# Tuning a nanobody against MraZ, variant by variant

The target is the transcriptional regulator MraZ from Actinomycetota: MFLGTTTRTVDDKGRVVLPKLFRGELAPSCVVTKGQDGNLLIYSQEGWNQRAAEVRAGHSRETSAGRRFRRLMFFGAASQQSMDGQGRLTVTPELRNHAGIECGEEVVVVGVDDEIEVWSASAFRSHVEEAENPSPGAEER

The starting binder is a nanobody (VHH): QVQLVESGGGLVQVGGSLRLSCVVSGSISDPILYGWYRQAPGKRREMVADILLAGSTFYAGSVKGRFTISRDNAKKTSYLQMNNVKPEDTGVYYCRLYVLRFYWGQGTQVTVSS

Computed backbone of the complex, before any changes:
């Protein structure tokens, strides 16, 4: 279970120091993938296995749309990793590009039960503005 | 109860400088974001500057290079340094912060005169 919100700075090698309280569940390995809000998601191995089962059930490999989602948004986008001795994970250039994250930038790290979200500062600012002042029709979905 | 109290507003001459402060009282964690917004008479409230927890800053184009936002977490305070002020900087300046939701101050008037 991951809880709370803080910020971290992405170093010059694209690494992010995870909050100490998150690290126990992320050993010995974890998975970083694309988030649906233009952010990143980090899963423990157990959380990844459970989420992957949900994706398999909801996105059939028998359909073009299902294969596309699996390839581009979930399995094919994922990066399996282990934290280094300082609790850092590397965000690949492709995942940084997806999330709009530059090296040296501050990112917002959010624990959301079985997921960790990583947001660029700009995307997080836009997201919290939208929650306070939602776009017309956003809540009708 | 969380309260934000702005201070430092007032009358300033064109080209002059003014420093706004926003002191947060109440039991609250260090905010993820402090911001300053302003509202001129007859206009919509607009973003002026934001600063994140580790110091990343964002500015409206109209104030970039002239205004500087900063924060002092130990004092639970955000500052807006306004340099080279212009008549269009006149308005009510509001401090805000984000921790799970936005909290807003009551505003402080800034009036730029020639």
């Amino acid at each position: 279970m991951f809880l709370g919100t803080t910020t971290r700075t992405v170093d010059d090698k694209g690494r992010v120091v995870l909050p100490k309280l998150f690290r126990g569940e992320l050993a010995p390995s974890c998975v970083v993938t694309k988030g649906q809000d233009g952010n990143l998601l980090i899963y423990s191995q157990e959380g990844w296995n459970q989420r992957a089962a949900e994706v398999r059930a909801g996105h059939s490999r028998e359909t073009s749309a299902g294969r596309r989602f699996r390839r581009l948004m979930f399995f094919g986008a994922a990066s399996q990793q282990s934290m280094d001795g300082q609790g850092r994970l590397t965000v690949t250039p492709e995942l940084r590009n997806h999330a709009g994250i530059e090296c040296g930038e501050e990112v917002v790290v959010v624990g959301v039960d079985d997921e960790i979200e990583v947001w660029s500062a700009s995307a997080f600012r836009s997201h919290v503005e939208e929650a306070e002042n939602p776009s017309p029709g956003a809540e009708e979905r | 109860q969380v309260q934000l109290v702005e201070s430092g507003g007032g009358l300033v001459q064109v080209g002059g400088s003014l420093r706004l402060s926003c002191v947060v009282s109440g039991s609250i964690s260090d905010p993820i974001l402090y911001g300053w917004y302003r509202q001129a008479p007859g206009k919509r409230r607009e973003m002026v500057a934001d600063i994140l927890l580790a110091g990343s800053t964002f500015y409206a184009g109209s104030v970039k290079g002239r205004f500087t936002i900063s924060r002092d977490n130990a004092k639970k305070t955000s500052y807006l340094q306004m340099n080279n002020v212009k008549p269009e900087d006149t308005g009510v300046y509001y401090c805000r912060l984000y921790v799970l939701r936005f909290y807003w101050g009551q505003g402080t008037q800034v009036t730029v005169s020639s």

The site on MraZ has two parts: strands that include Thr5 through Thr9, Glu106 and Val108, and a helical face running from Ala121 to Glu132. The nanobody's CDR2 gathers around target Glu106 and reaches the helix, Ile32 of CDR1 rests on the strands, and CDR3 lies against the helix. Two salt bridges cross the interface, from binder Asp50 to target Arg125 and from binder Arg96 to target Glu129.

All structures and binding effects here are computed rather than measured, and may be mistaken. Numbering is sequential along each chain, without an antibody scheme. Every mutation is in the binder, and each variant is compared with the template, the best design so far.

## 1. Leu53 to Ser

Changing Leu53 to Ser in CDR2 is predicted to be deleterious. Serine still touches target Thr7 and keeps the backbone hydrogen bond to Glu106, while binder Phe58 adds a contact with target Ser122. No lost contact explains the result, though a small polar side chain may cover Thr7 less well. The starting design remains the template.

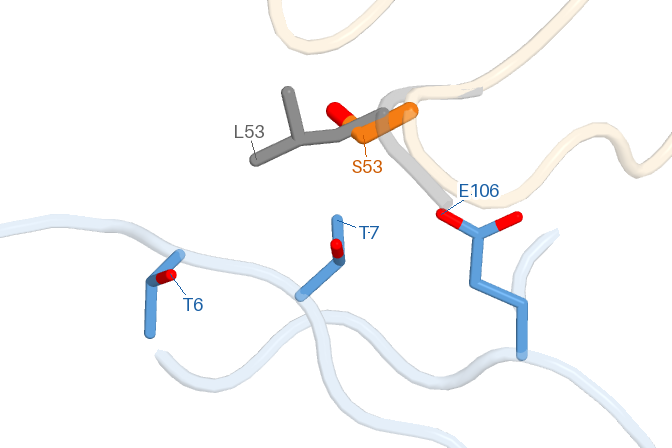
Leu53 to Ser, with the old side chain in gray, the new one in orange, and target Thr6, Thr7 and Glu106 in blue. Dashes in these pictures mark polar contacts in a single prediction; the text follows the consensus of the predictions, so the two can differ.

## 2. Asp50 to Glu, Leu52 to Ala, Ser56 to Thr

With Asp50 to Glu, Leu52 to Ala and Ser56 to Thr, the nanobody is far less likely to bind, by the model. It cannot be placed reliably on MraZ and is dropped. In the template, Leu52 spans target Glu106, Ala121 and Arg125, and Ser56 hydrogen-bonds to Glu106. Alanine may leave a hollow, and the longer glutamate may misalign the salt bridge to Arg125, but these effects cannot be separated.

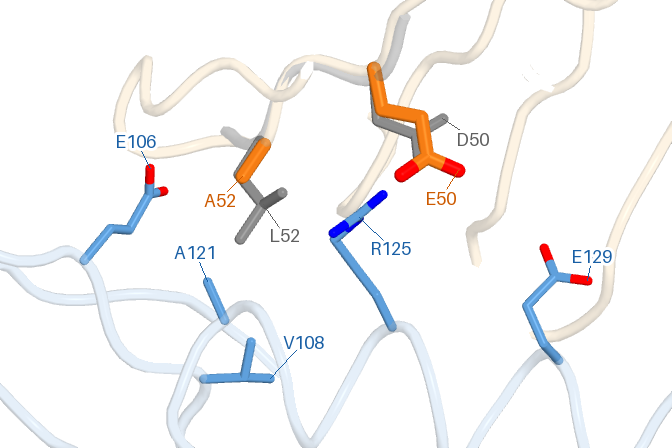
Leu52 to Ala and Asp50 to Glu, overlaid on the template's pose near target Glu106, Ala121 and Arg125.

## 3. Leu53 to Pro, Ser56 to Thr, Phe58 to Trp

Together, Leu53 to Pro, Ser56 to Thr and Phe58 to Trp are predicted to stabilize the complex. Proline stays against target Thr7 but, having no amide hydrogen, gives up the backbone bond to Glu106. Threonine preserves serine's hydrogen bonds to Glu106, and tryptophan offers a broader ring to target Ala121 and Arg125.

There are apparent costs: binder Ile32 leaves target Thr6, binder Leu33 and Leu52 leave Arg125, and binder Asp50 now sits near the like-charged target Glu129. A stiffer loop or the larger ring may outweigh them. All three mutations enter the template.

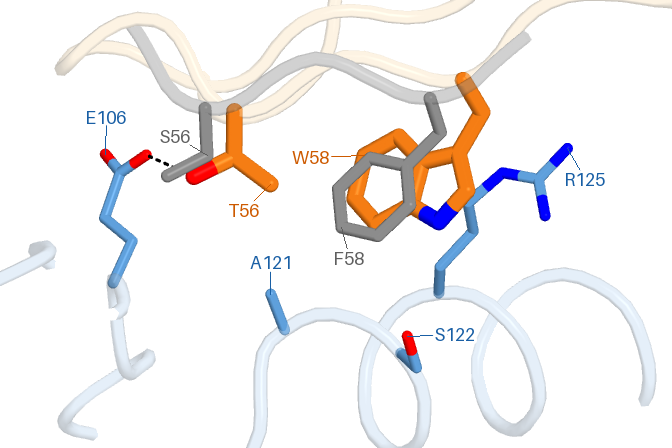
Phe58 to Trp and Ser56 to Thr, with target Glu106, Ala121, Ser122 and Arg125.

## 4. Leu52 to Met, Arg96 to Tyr

Pairing Leu52 to Met with Arg96 to Tyr is predicted to be strongly deleterious. Methionine keeps leucine's contacts and also reaches target Thr7, but tyrosine finds no stable partner to replace the salt bridge with Glu129. The nanobody shifts: its Ile32 gains target Thr6 and Thr7, its Met47 meets Glu129, and its Trp58 loses Ala121. The missing bridge is a plausible cause, and neither mutation is kept.

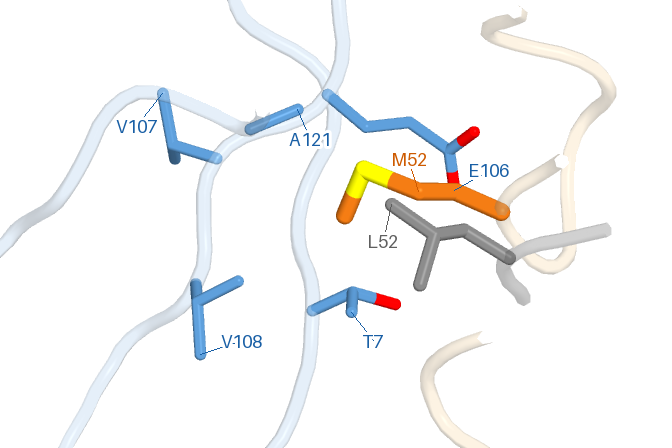
Leu52 to Met among target Thr7, Glu106, Val108 and Ala121.

## 5. Leu52 to Ala, Ala54 to Lys

Leu52 to Ala combined with Ala54 to Lys is predicted to destabilize the complex greatly. No dependable binding geometry emerges, and the template stands. Both original residues touch target Glu106, and Leu52 also touches Ala121. Lysine might seem a good partner for that glutamate, but any attraction appears too small to offset its own poor fit or the loss of leucine's bulk.

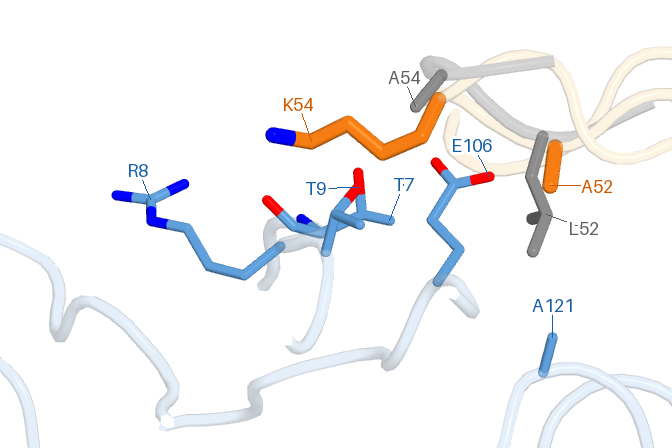
Ala54 to Lys and Leu52 to Ala, overlaid on the template's pose near target Arg8, Glu106 and Ala121.

## 6. Ser29 to Asp, Leu100 to Gly

Ser29 to Asp in CDR1 and Leu100 to Gly in CDR3 are jointly predicted to be beneficial. Neither position touches MraZ consistently, before or after, so the contacts offer no explanation. An indirect effect on loop shape or overall charge is possible. Both mutations are carried forward.

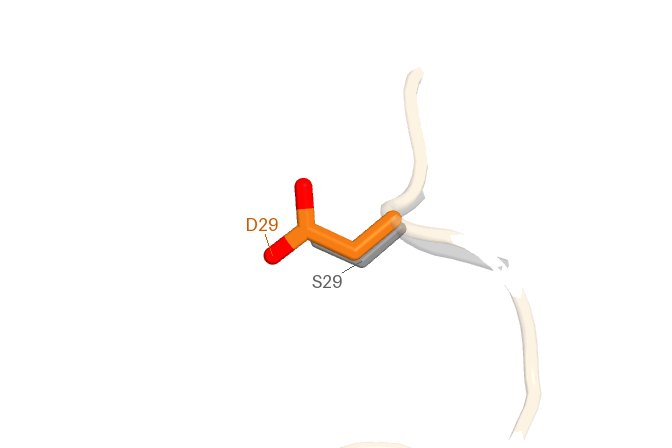
Ser29 to Asp, with no target residue near enough to be drawn.

## 7. Leu52 to Tyr, Ala54 to Gly, Trp58 to Phe

The variant carrying Leu52 to Tyr, Ala54 to Gly and Trp58 to Phe is less likely to bind, by the model. Tyrosine trades target Glu106 for Val108 and hydrogen-bonds to the backbone of Ala121 and Arg125. Glycine keeps the backbone bond to Glu106 but no longer packs against it, while phenylalanine retains tryptophan's partners and adds Ser122. Thinner packing around Glu106 or the smaller ring may cost more than the new bonds supply. The template is unchanged.

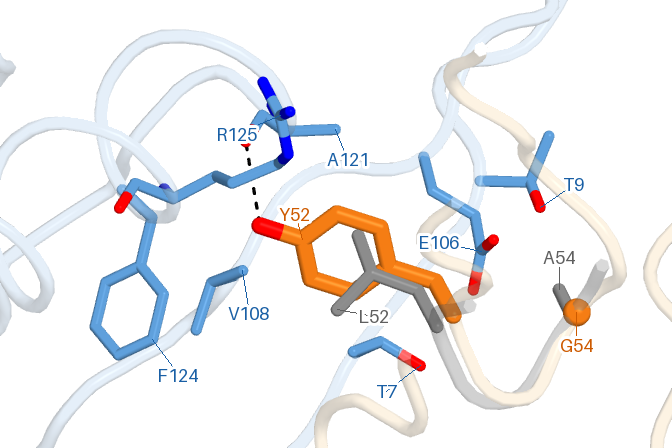
Leu52 to Tyr and Ala54 to Gly, with target Glu106, Val108, Ala121 and Arg125.

## 8. Tyr98 to Leu

In CDR3, Tyr98 to Leu is predicted to destabilize the complex. Leucine still reaches target Phe124 and Val128. Elsewhere, binder Ile32 regains target Thr6, and binder Asp50 loses its packing against Arg125. A flat aromatic ring probably fits this hydrophobic patch better than a branched chain does, and Tyr98 stays.

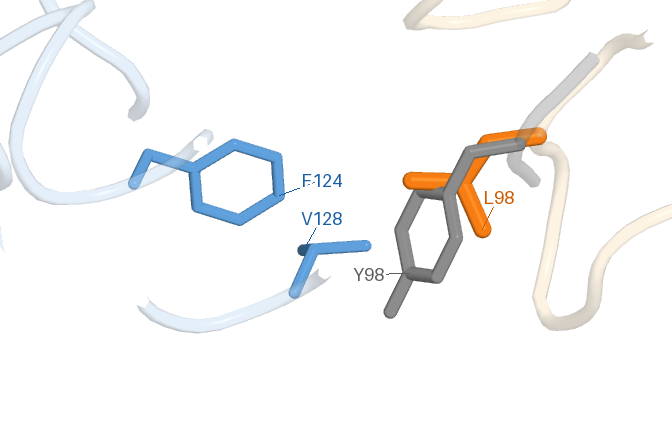
Tyr98 to Leu beside target Phe124 and Val128.

## 9. Arg96 to Gln, Tyr98 to Phe, Phe102 to Leu

Mutating Arg96 to Gln, Tyr98 to Phe and Phe102 to Leu is predicted to be severely deleterious. The model settles on no trustworthy arrangement, so only the old contacts offer clues. Glutamine lacks the charge that paired with target Glu129, phenylalanine drops the hydroxyl from the ring on Phe124, and leucine replaces the ring lying on Val128 and Glu132. CDR3's hold on the helix may weaken at several points at once. None is retained.

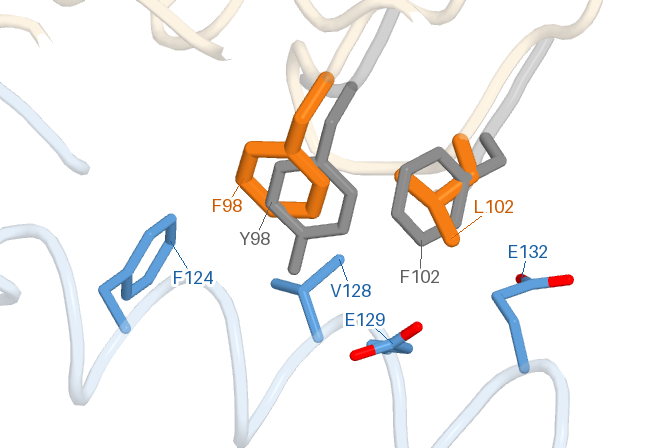
Phe102 to Leu and Tyr98 to Phe, with target Phe124, Val128, Glu129 and Glu132.

## 10. Ile32 to Gly

By the model, Ile32 to Gly makes binding much less likely. Isoleucine rests on target Thr5 in the template, and without it the nanobody's placement becomes uncertain. The effect is large for so modest a contact, which suggests that the side chain also supports CDR1 or that glycine makes the loop too flexible. The template keeps Ile32.

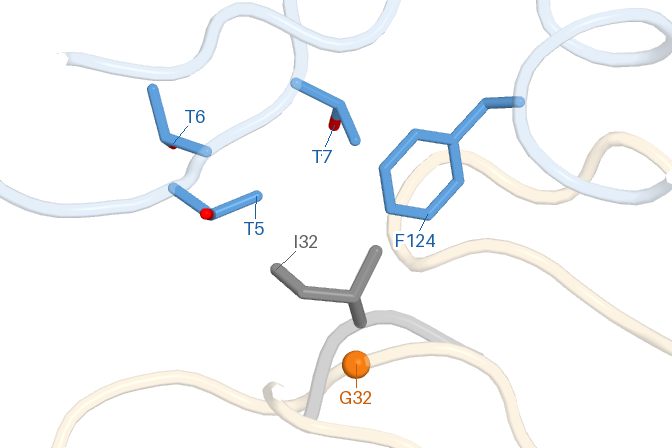
Ile32 to Gly, overlaid on the template's pose near target Thr5, Thr6, Thr7 and Phe124.

## 11. Arg96 to Thr

On its own, Arg96 to Thr is predicted to destabilize the complex sharply. Short, uncharged threonine loses the salt bridge to target Glu129 and makes no lasting contact. The nanobody moves, bringing its Leu52 onto target Val108 and taking its Trp58 off Ala121. This isolates the importance of Arg96, which stays, and suggests that its loss also hurt variants 4 and 9.

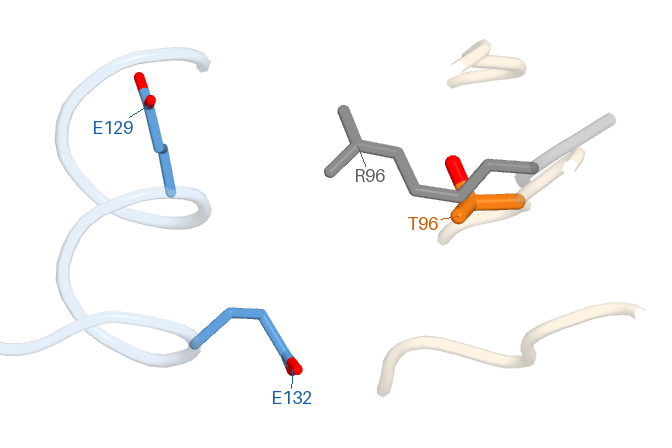
Arg96 to Thr, with target Glu129 and Glu132.

## 12. Ala54 to Leu

Ala54 to Leu in CDR2 is predicted to be beneficial. Leucine keeps both the backbone hydrogen bond and the packing with target Glu106, and extends to Arg8. Binder Ile32 also picks up target Phe124. Arginine and glutamate have hydrocarbon stems beneath their charged tips, and leucine probably suits that nonpolar surface. Leu54 joins the template.

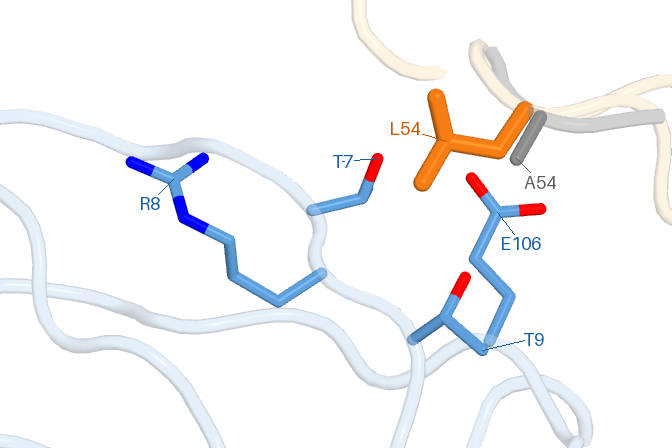
Ala54 to Leu beside target Thr7, Arg8, Thr9 and Glu106.

## 13. Pro53 to Asn, Gly55 to Asn, Trp58 to Ile

Pro53 to Asn, Gly55 to Asn and Trp58 to Ile leave the nanobody far less likely to bind, by the model. No convincing complex forms, and the variant is set aside. In the template, Pro53 meets target Thr7, Gly55 only grazes Glu106, and Trp58 covers Ala121 and Arg125. Replacing both proline and glycine may reshape the CDR2 turn, while isoleucine cannot offer arginine an aromatic face.

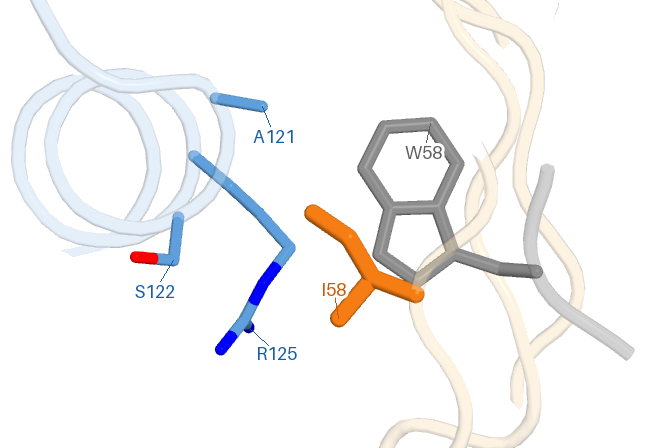
Trp58 to Ile, with target Ala121, Ser122 and Arg125.

## 14. Ile32 to Val, Pro53 to Gly, Tyr98 to Asp

The combination of Ile32 to Val, Pro53 to Gly and Tyr98 to Asp is predicted to be highly deleterious. Valine maintains contact with target Thr5 and Phe124. Glycine restores a backbone bond to Glu106 but loses Thr7, and aspartate hardly reaches Phe124 and Val128. A short, charged side chain at that hydrophobic patch is a likely cause, perhaps alongside a looser CDR2. The template stays as it is.

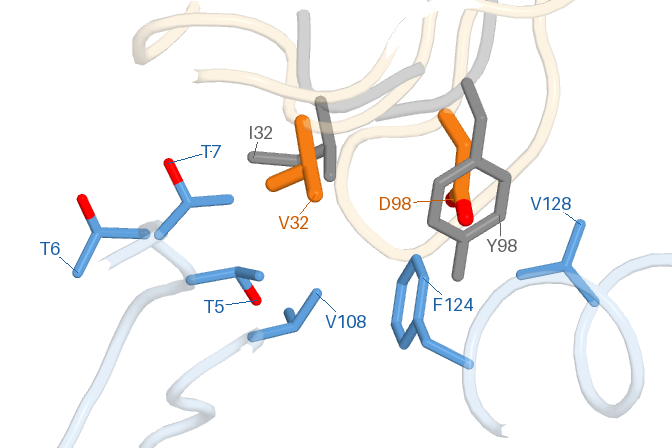
Ile32 to Val and Tyr98 to Asp, with target Thr5, Phe124 and Val128.

## 15. Ile32 to Ala

Ile32 to Ala is predicted to destabilize the complex. Alanine still touches target Phe124 but falls short of Thr5, so isoleucine's bulk seems useful for spanning strand and helix. The penalty is milder than glycine's, although that was judged on an earlier template. Ile32 is retained.

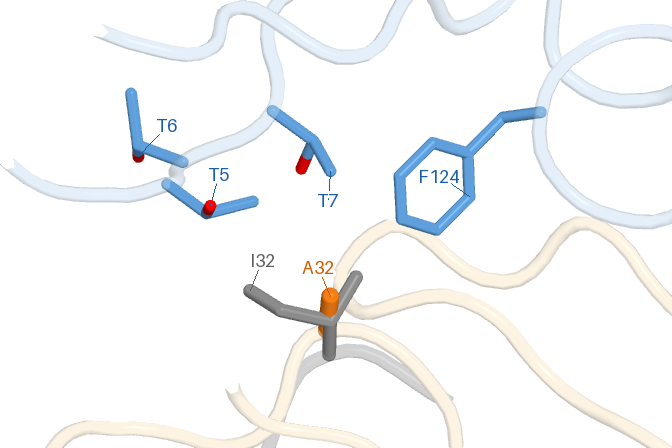
Ile32 to Ala near target Thr5, Thr6, Thr7 and Phe124.

## 16. Ile32 to Ala, Asp50 to Gln, Leu52 to Arg

With Ile32 to Ala, Asp50 to Gln and Leu52 to Arg, the model rates binding as much less likely. It finds no reliable pose, and the variant is discarded. Beyond the cost already seen for alanine, glutamine removes the charge that paired with target Arg125. Arginine also puts a positive charge near Arg125, where leucine lay between Glu106 and Ala121. Either could deepen the penalty.

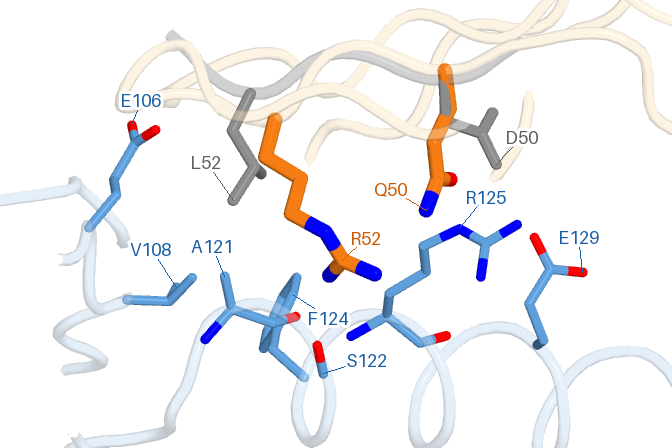
Leu52 to Arg and Asp50 to Gln, overlaid on the template's pose near target Glu106, Ala121, Arg125 and Glu129.

## 17. Tyr98 to Ile

The mutation Tyr98 to Ile is predicted to be deleterious. Isoleucine holds target Val128 but loses Phe124, and binder Asp50 again stops packing against target Arg125. As with leucine, an aliphatic chain appears to be an incomplete substitute for the ring. The template keeps tyrosine.

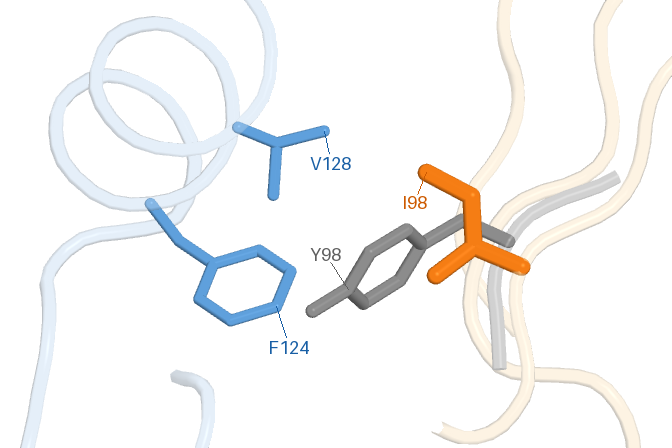
Tyr98 to Ile beside target Phe124 and Val128.

## 18. Trp58 to Phe

Returning Trp58 to Phe is predicted to destabilize the complex. Phenylalanine keeps target Ala121 and Arg125 and even adds Ser122, so the difference may lie in how well tryptophan's larger, electron-rich ring covers the arginine. Trp58 stays, and the result suggests that this position contributed to the outcomes of variants 3 and 7.

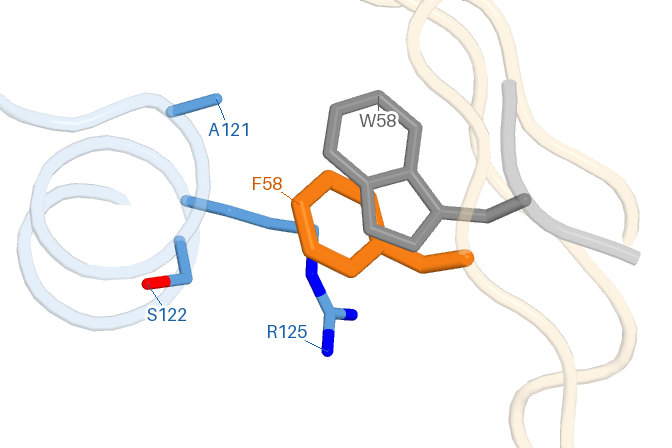
Trp58 to Phe, with target Ala121, Ser122 and Arg125.

## The resulting design

The best design overall is variant 12: QVQLVESGGGLVQVGGSLRLSCVVSGSIDDPILYGWYRQAPGKRREMVADILPLGTTWYAGSVKGRFTISRDNAKKTSYLQMNNVKPEDTGVYYCRLYVGRFYWGQGTQVTVSS

It carries Ser29 to Asp, Leu53 to Pro, Ala54 to Leu, Ser56 to Thr, Phe58 to Trp and Leu100 to Gly. By the model, it is far more likely to bind than the starting nanobody, and its interface is predicted with confidence.

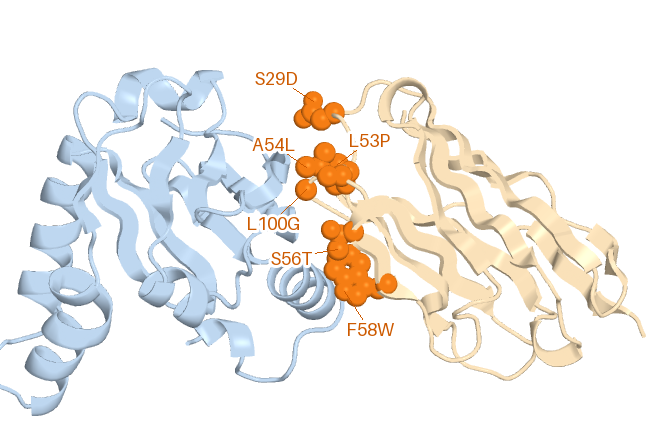
The whole final complex, with MraZ in pale blue, the nanobody in pale orange, and side chains that differ from the start as orange spheres.

## What MraZ wants from a binder

On the target helix, the predictions favor complementary charges flanked by aromatic rings. Binder Arg96 pairs with target Glu129, which also takes a hydrogen bond from framework Tyr37, and binder Asp50 pairs with target Arg125. Tryptophan is preferred at binder position 58, over target Ala121 and Arg125, and tyrosine at 98, over Phe124 and Val128. Binder Phe102 extends the cover to target Glu132. Single mutations support Arg96, Trp58 and Tyr98, whereas Asp50 and Phe102 change only in combinations and Tyr37 is untested.

On the strands, the predictions favor hydrogen bonds to target Glu106, from binder Thr56 and the backbone of position 54, surrounded by nonpolar side chains. Binder Ile32 and Leu54 each outperform alanine. Every variant that replaces Leu52 fares worse, though always with other mutations present. Pro53, Thr56, Asp29 and Gly100 arrive in groups, so their individual value is unknown.

The predictions argue against removing the charge at binder position 96, trimming Ile32 to alanine or glycine, shrinking the ring at 58, or making 98 aliphatic. They also caution against judging by added contacts alone, since several variants touch new target residues and are still modelled as less likely to bind.